# Reading an antibody interface one swap at a time: a DUF2325 domain protein

The target is a DUF2325 domain-containing protein from *Siminovitchia terrae*, and the binder is an antibody Fv made of a heavy chain (H:) and a light chain (L:).

Target sequence: MRSLLIVGADHLGIIPEKLSSLGFDEVLHINGRKAKMVKMSIPENTSYILVLTDYVNHNLSTMIKQRAKKQAIPIFYAKRSWCSIFKALKNIL
Starting binder, heavy and light chains: VH: EVKLVESGGGLVKPGGSLKLSCAASGFTVSSYEMSWVRQTADKRLEWVASIRDDGRTFYSGSVKGRFTISRDIARNILYLQMSSLRSEDTAMYYCARISTSLSAFDYWGQGTLVTVSA VL: DVVVTQTPLSLPVSLGDQASISCRSSQSPEIKVTYKNREWYLQKPGQSPKLLIYKTSNRFSGVPDRFSGSGSGTDFTLKISRVEAEDLGVYYCFQFAHGLGTFGGGTKLEIK

Computed backbone of the complex, before any changes:
Amino acid sequence: MRSLLIVGADHLGIIPEKLSSLGFDEVLHINGRKAKMVKMSIPENTSYILVLTDYVNHNLSTMIKQRAKKQAIPIFYAKRSWCSIFKALKNIL
Amino acid sequence: EVKLVESGGGLVKPGGSLKLSCAASGFTVSSYEMSWVRQTADKRLEWVASIRDDGRTFYSGSVKGRFTISRDIARNILYLQMSSLRSEDTAMYYCARISTSLSAFDYWGQGTLVTVSA
Amino acid sequence: DVVVTQTPLSLPVSLGDQASISCRSSQSPEIKVTYKNREWYLQKPGQSPKLLIYKTSNRFSGVPDRFSGSGSGTDFTLKISRVEAEDLGVYYCFQFAHGLGTFGGGTKLEIK
């Protein structure tokens, strides 16, 4: 089972639909515009994290990076566009 | 023909241990994600543990730290080592395979009964 | 923590009726589920569970077309357009949620 956590942006548009065809069993999203600190840990057994760099609060991005490193979860960075996201993820697809 | 046969169930006292086996034929256990799923007397199903083809293991919160899923690739057997057993662990234990293409349990064994009773 | 609620727990029908079974997962306000694989299983008396629907709406091999699955967000549904005697048993939904597998509580489909 392969789970992707996307961090960033308010809305993802067509990105979840395109990702579902590429073999992820679960796609989760944390809104990047809300400044809430996430008190809960990254969901257990998360396979990959994708941060949308052009639509994310800096403090949230830093927190997610630190937690991903602690939990040994691969983390990727892209702009919110399908081309950028596919390029960032192609080696695990 | 894919076939899964569980064994090793029985009666055990609380705090005891038991090791379940699942003999697989018609496929290689190391090529699939394999799982244990249990069913209590009220017919509820509970996912227990999984082992991916890459060997990573995952556990439900109710069994983490007490149960260990493993496999013997040479003999094509899936195992569940159960320790510190409780009455709520009483169930029929099924071995199940996850189809890579379907991402779903496509084959189940017939189950082996574990009873934990004083 | 993700909870899956399956309704109804018991579904008495007459043969030929339409049947509908629903599952709903809880949702964190901070973490939105944008895509999730959802499954349905049937356990007939004295048998192991068997796959009916995978990836929300796809019928497994040999499953009649009177079975259909649908869903979006936190809700997903199994429908049987015309119940037959061979359809009786207990139905379970399943989803992978936050790295953990979770079954619904089950729905017993039985004759009135």

Residues are numbered sequentially along each chain, and those without a prefix belong to the target. No one has measured how tightly any of these antibodies bind; the structures and the outcomes below are all computed predictions.

In the starting model, CDR-L1 did much of the work. L:T34 and L:Y35 paired backbone to backbone with V27, L:K32 with H29, and L:N37 with D25, so the loop ran along a target strand. Around it, L:I31 and L:V33 met the greasy L28, while L:K36 formed a salt bridge with E26. The heavy chain covered the target's start and a nearby loop: H:E33 hydrogen-bonded to the backbone of M1, H:F58 sat against N45, and H:K64 paired with E44.

## 1. H:L102R

The swap H:L102R was expected to leave binding as is, so the starting design stayed the running best. Position 102 is in CDR-H3, where the leucine made no lasting contact with the target. The arginine made none either. A new positive charge with no partner probably had little to act on.

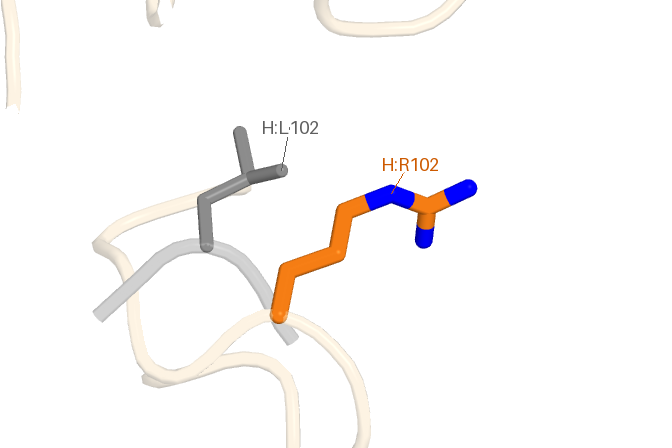
H:L102R in close-up, with the old side chain in gray and the new one in orange; no target residue (blue in these views) is near enough to be drawn. These views use one predicted model apiece and draw its polar contacts as dashes; the text follows the consensus of the predictions, so the two can differ.

## 2. L:T34Q

The L:T34Q variant was predicted to bind the target about as well as the running best, which was kept. This CDR-L1 threonine touched P16 and hydrogen-bonded through its side chain to the backbone of V27. Glutamine gave up that bond but reached L12, P16, V27 and H29, and the backbone pairing with V27 held. Its longer reach may have been offset by placing a polar group among largely apolar neighbors.

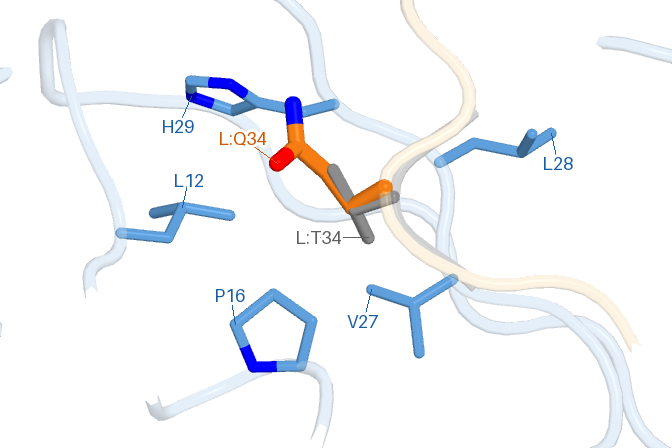
L:T34Q beside target residues L12, P16, V27, L28 and H29.

## 3. L:K32R

log: mut=L:K32R vs ref=the running best -> equivalent, as predicted by the model. The running best did not change. L:K32, also in CDR-L1, met H29 through a backbone-to-backbone hydrogen bond, and L:R32 kept it. Both side chains are long and positively charged, so a similar result is unsurprising.

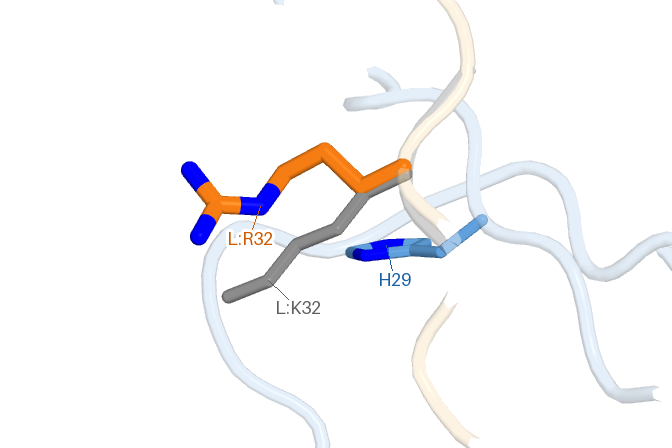
L:K32R beside target residue H29.

## 4. L:S28T

Here's the takeaway for L:S28T: predicted binding held steady, and the running best stayed in place. L:S28 sits in CDR-L1, before the stretch that lines the strand, and had no lasting contact with the target. Threonine, only slightly larger and still polar, found none either, which probably explains the small effect.

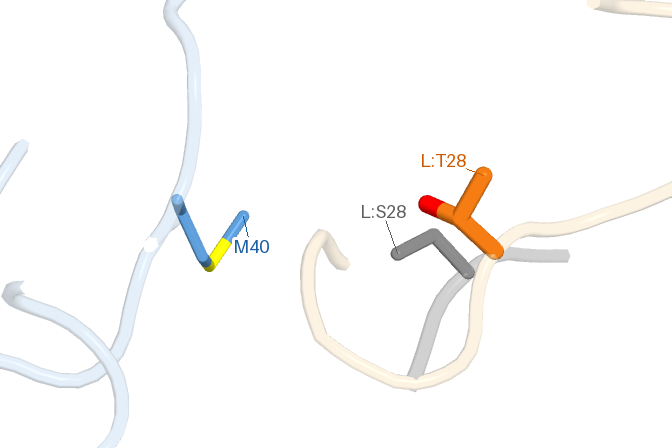
L:S28T, with target residue M40 the nearest drawn.

## 5. L:G99S

The L:G99S variant probably bound as strongly as the running best, by prediction, and was not carried forward. L:G99 lies in CDR-L3 and used its backbone to hydrogen-bond to N45. Serine kept that bond and added others: its side chain bonded to S3 and to the backbone of T46, and its backbone to E26. The contacts alone would suggest a gain, so they do not explain the level result.

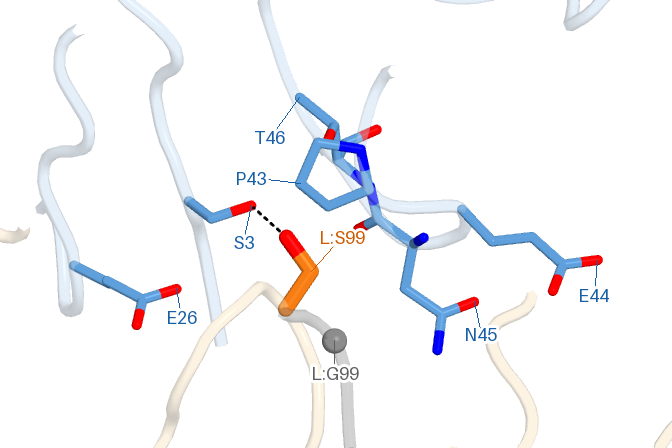
L:G99S beside target residues S3, E26, P43, E44, N45 and T46.

## 6. H:F58R

The swap H:F58R was expected to leave binding as is, and the running best was unchanged. In CDR-H2, H:F58 rested against N45. The arginine touched both N45 and M1, while over on the light chain L:Y35 lost its contact with V27. Arginine's long side chain can lie along neutral residues much as an aromatic ring does, which may be why the exchange came out even.

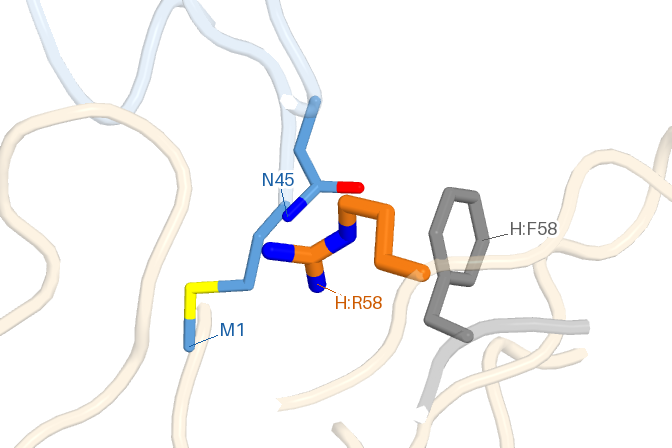
H:F58R beside target residues M1 and N45.

## 7. L:I31Y

The L:I31Y variant was predicted to bind the target about as well as the running best, which remained the reference. L:I31, in CDR-L1, nestled among L28, I30, M40 and P43. Tyrosine traded M40 for L5 and added a side-chain hydrogen bond to the backbone of S41; elsewhere, H:R56 came up against S47. Both residues offer apolar surface to a greasy patch, a likely reason that either was tolerated.

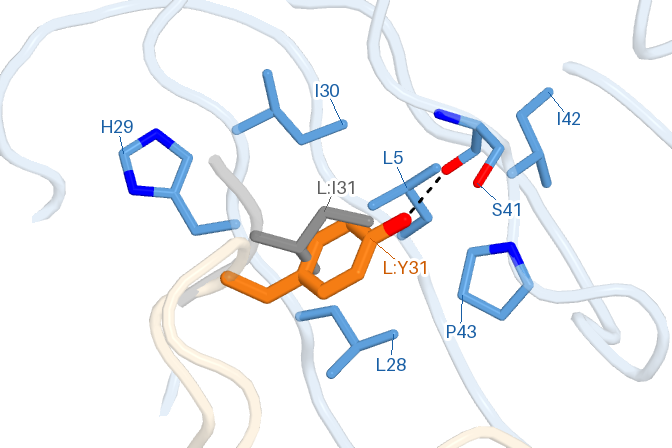
L:I31Y beside target residues L5, L28, H29, I30, S41, I42 and P43.

## 8. L:T34V

log: mut=L:T34V vs ref=the running best -> better, as predicted by the model. L:T34V became the new running best. The threonine had touched P16 and bonded through its side chain to the backbone of V27. Valine lost that bond but lay against L12, P16, V27 and H29, with the backbone pairing to V27 intact; L:Y35 let go of D25. Valine is close to threonine in size but has no polar group, which probably suits these mostly apolar neighbors. Glutamine had reached the same four residues without a gain, so reach alone is not enough.

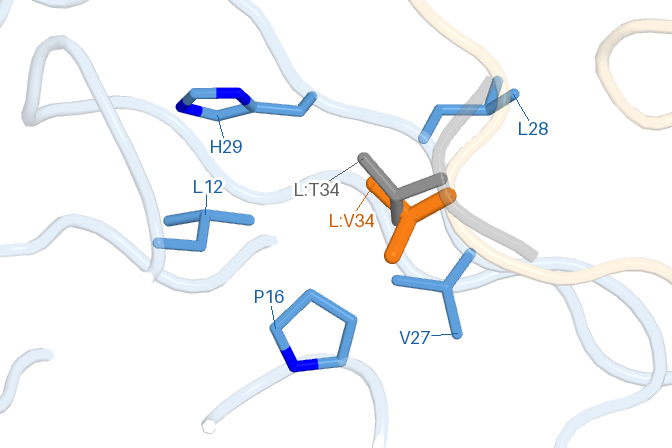
L:T34V beside target residues L12, P16, V27, L28 and H29.

## 9. L:E30D

Here's the takeaway for L:E30D: predicted binding held steady against the running best, which still carried L:V34 as its only change. L:E30, in CDR-L1, lay against M37 and M40. Aspartate kept both contacts and gained a salt bridge with the target's K36. The two acids share a charge, and the extra bridge brought no visible benefit.

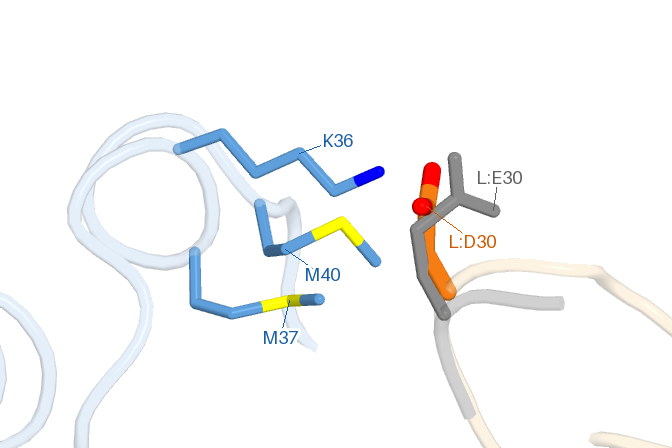
L:E30D beside target residues K36, M37 and M40.

## 10. L:G99S

The L:G99S variant probably bound more strongly than the running best, by prediction, and took its place. This was the same swap as in round 5, now made beside L:V34. Here L:G99 had only loose contact with S3, E26, E44 and N45. Serine hydrogen-bonded to S3 through its side chain and to E26 through its backbone, and rested against N45. A small polar side chain probably suits these polar neighbors. Why the swap helped here and not earlier is unclear; the new valine may matter, but the contacts do not prove it.

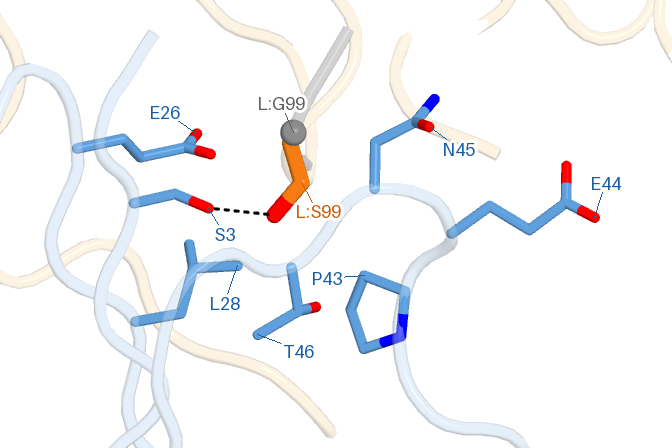
L:G99S, made alongside L:V34, beside target residues S3, E26, L28, P43, E44, N45 and T46.

## 11. L:V34A

The swap L:V34A was expected to weaken binding, so the running best, with L:V34 and L:S99, was kept. Valine had touched P16, V27, L28 and H29. Alanine held only P16 and V27, plus the backbone pairing with V27. New contacts appeared elsewhere, including hydrogen bonds from H:S103 to D25 and from L:S99 to the backbone of N45, while L:E30 lost M37. Alanine is apolar too, but probably too small to fill the space.

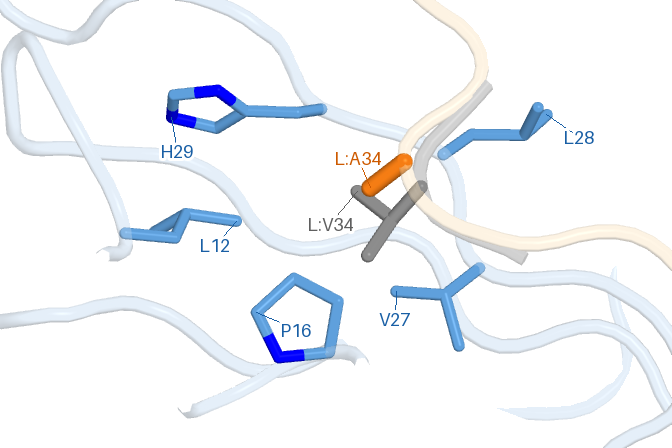
L:V34A beside target residues L12, P16, V27, L28 and H29.

## 12. H:E33M

The H:E33M variant was predicted to bind the target worse than the running best, which stayed put. H:E33, in CDR-H1, hydrogen-bonded to the backbone of M1 and lay against that residue. Methionine made no lasting contact. Nearby, H:R52 lost its hydrogen bond to Y48 and H:R56 its bond to the backbone of S47, though H:S103 gained one to D25. Methionine's uncharged side chain is a poor substitute for a hydrogen-bonding acid, a likely part of the loss.

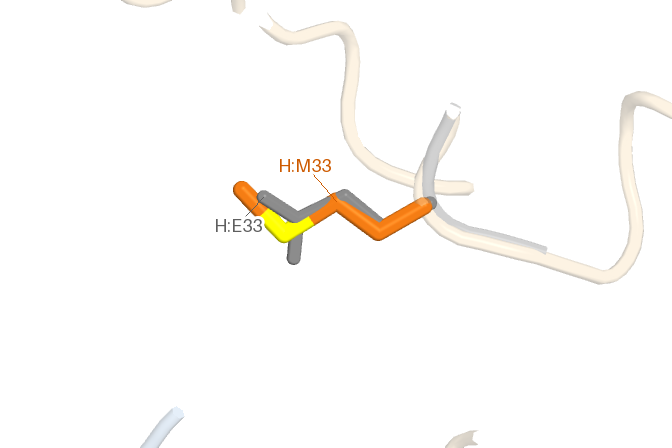
H:E33M, with the old binder laid onto the new pose; no target residue is near enough to be drawn.

## 13. L:K32Y

log: mut=L:K32Y vs ref=the running best -> worse, as predicted by the model. The running best held its place. The backbone bond to H29 survived, just as it had with arginine. What went missing was next door: the salt bridge between L:K36 and E26. That loss may explain the drop, and it did not occur when a positive charge was kept at position 32.

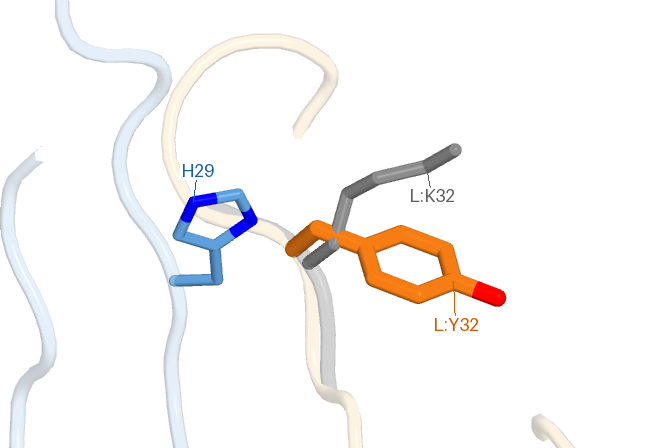
L:K32Y beside target residue H29.

## 14. H:S103W

Here's the takeaway for H:S103W: predicted binding held steady, and the running best was retained. H:S103, in CDR-H3, only brushed G23 and D25. Tryptophan settled against G23. Glycine has no side chain to offer a large ring, so the added contact was probably worth little.

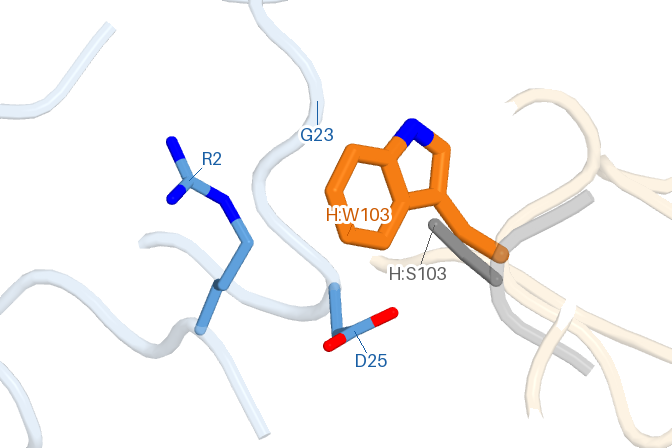
H:S103W beside target residues R2, G23 and D25.

## 15. L:Y35M

The L:Y35M variant probably bound as strongly as the running best, by prediction, and was not adopted. L:Y35, in CDR-L1, touched S20 and V27 and paired with V27 through its backbone. Methionine kept V27 and the pairing but exchanged S20 for F24, while L:N37 lost its side-chain contact with D25. Both are large side chains able to cover apolar surface, which may be why they came out level.

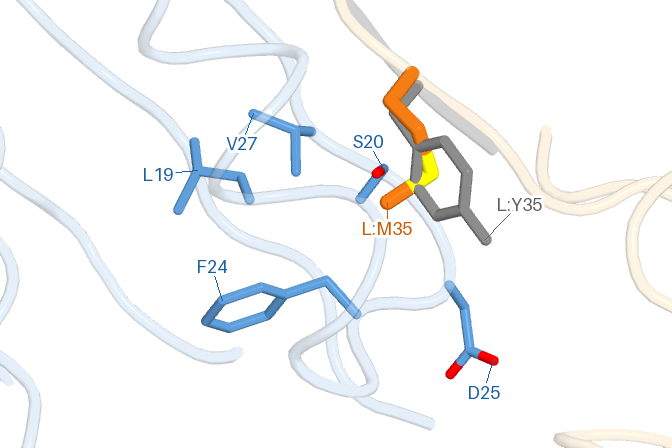
L:Y35M beside target residues L19, S20, F24, D25 and V27.

## 16. L:E30D

The swap L:E30D was expected to leave binding as is, and the running best carried on. This repeated round 9, now with L:S99 present. Glutamate and aspartate both lay against M37 and M40, and this time no salt bridge with the target's K36 appeared. With charge and contacts alike, an even result makes sense.

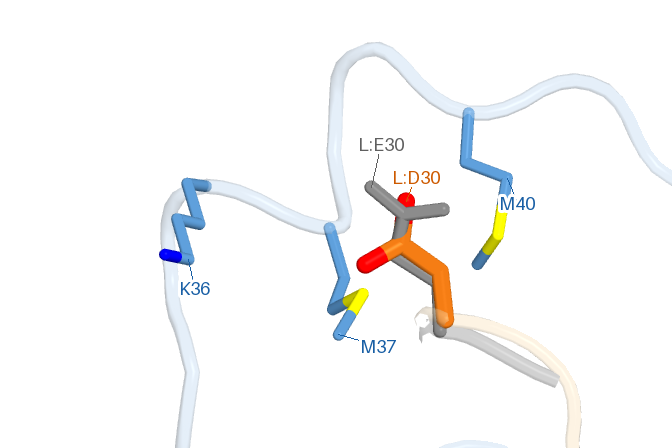
L:E30D, made alongside L:S99, beside target residues K36, M37 and M40.

## 17. L:V33Y

The L:V33Y variant was predicted to bind the target far worse than the running best, which was kept. L:V33, in CDR-L1, lay against L28, and tyrosine did too. The salt bridge between L:K36 and E26 disappeared, as it had in round 13, but the drop here was larger, so that loss is unlikely to be the whole story. Tyrosine's much greater bulk may fit poorly where a compact valine sat.

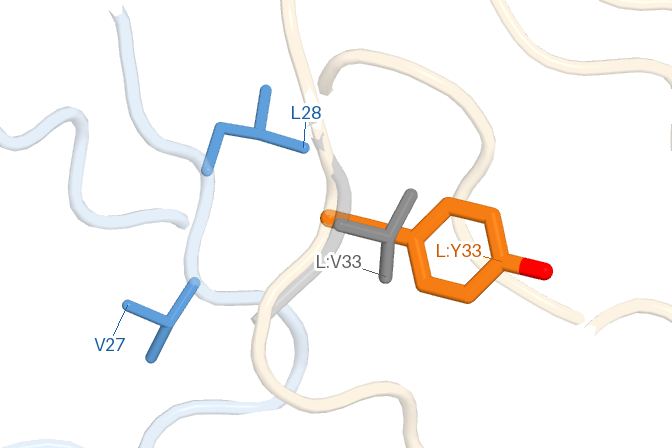
L:V33Y beside target residues V27 and L28.

## 18. L:N37F

log: mut=L:N37F vs ref=the running best -> far worse, as predicted by the model. The running best was left unchanged. L:N37, near the end of CDR-L1, paired with D25 through its backbone and also touched it with its side chain. Phenylalanine kept both contacts, but H:E33 came away from M1 and L:F96 from D25. An apolar ring is probably a poorer neighbor for an acid than a polar asparagine, though the contacts do not account for so large a drop.

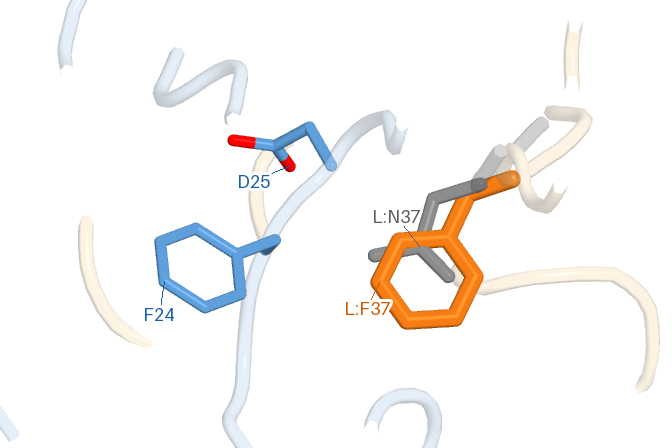
L:N37F beside target residues F24 and D25.

## The final design

The overall best was the starting antibody with L:T34V and L:G99S, predicted to bind far better than the original. Its modelled interface is a confident one.

Final binder, heavy and light chains: VH: EVKLVESGGGLVKPGGSLKLSCAASGFTVSSYEMSWVRQTADKRLEWVASIRDDGRTFYSGSVKGRFTISRDIARNILYLQMSSLRSEDTAMYYCARISTSLSAFDYWGQGTLVTVSA VL: DVVVTQTPLSLPVSLGDQASISCRSSQSPEIKVVYKNREWYLQKPGQSPKLLIYKTSNRFSGVPDRFSGSGSGTDFTLKISRVEAEDLGVYYCFQFAHSLGTFGGGTKLEIK

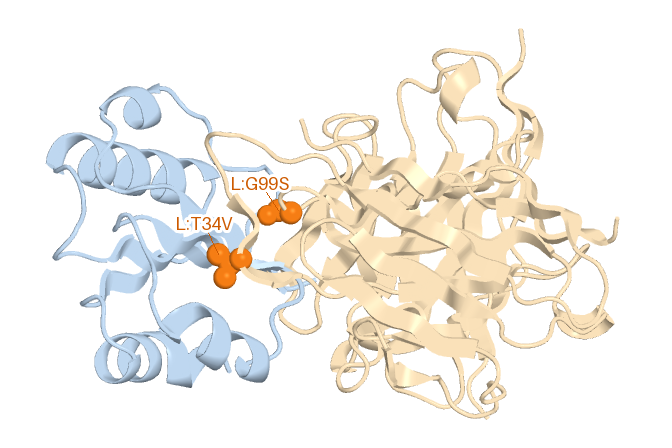
The whole final complex, with the target in pale blue, the binder in pale orange, and the changed side chains L:V34 and L:S99 as orange spheres.

## What this target wants from a binder

The predictions favor a CDR-L1 that runs along the D25 to H29 strand, with side chains matched to what each one meets. At L:34 they favor a mid-sized apolar residue: valine beat threonine, glutamine only equaled threonine, and alanine fell short of valine. At L:33 compact valine was strongly preferred to tyrosine, and at L:37 polar asparagine to phenylalanine. L:32 accepted lysine or arginine but not tyrosine, so a long, positively charged residue looks safest there.

Serine at L:99 suits the polar patch around S3, E26 and N45, with the caution that it helped only once L:V34 was in place. On the heavy chain, the acid at H:33 is worth keeping for its bond to the start of the target. L:K36 and H:K64 pair with the acids E26 and E44; neither was swapped, but both look sensible to preserve.

Other positions were forgiving of the swaps tried: H:58, H:102, H:103, L:28, L:30, L:31 and L:35. The main things to avoid are bulky aromatics at L:32, L:33 and L:37, and an undersized residue at L:34. Nor should a new contact be taken as a gain in itself, since several swaps added contacts and were still predicted to bind no better.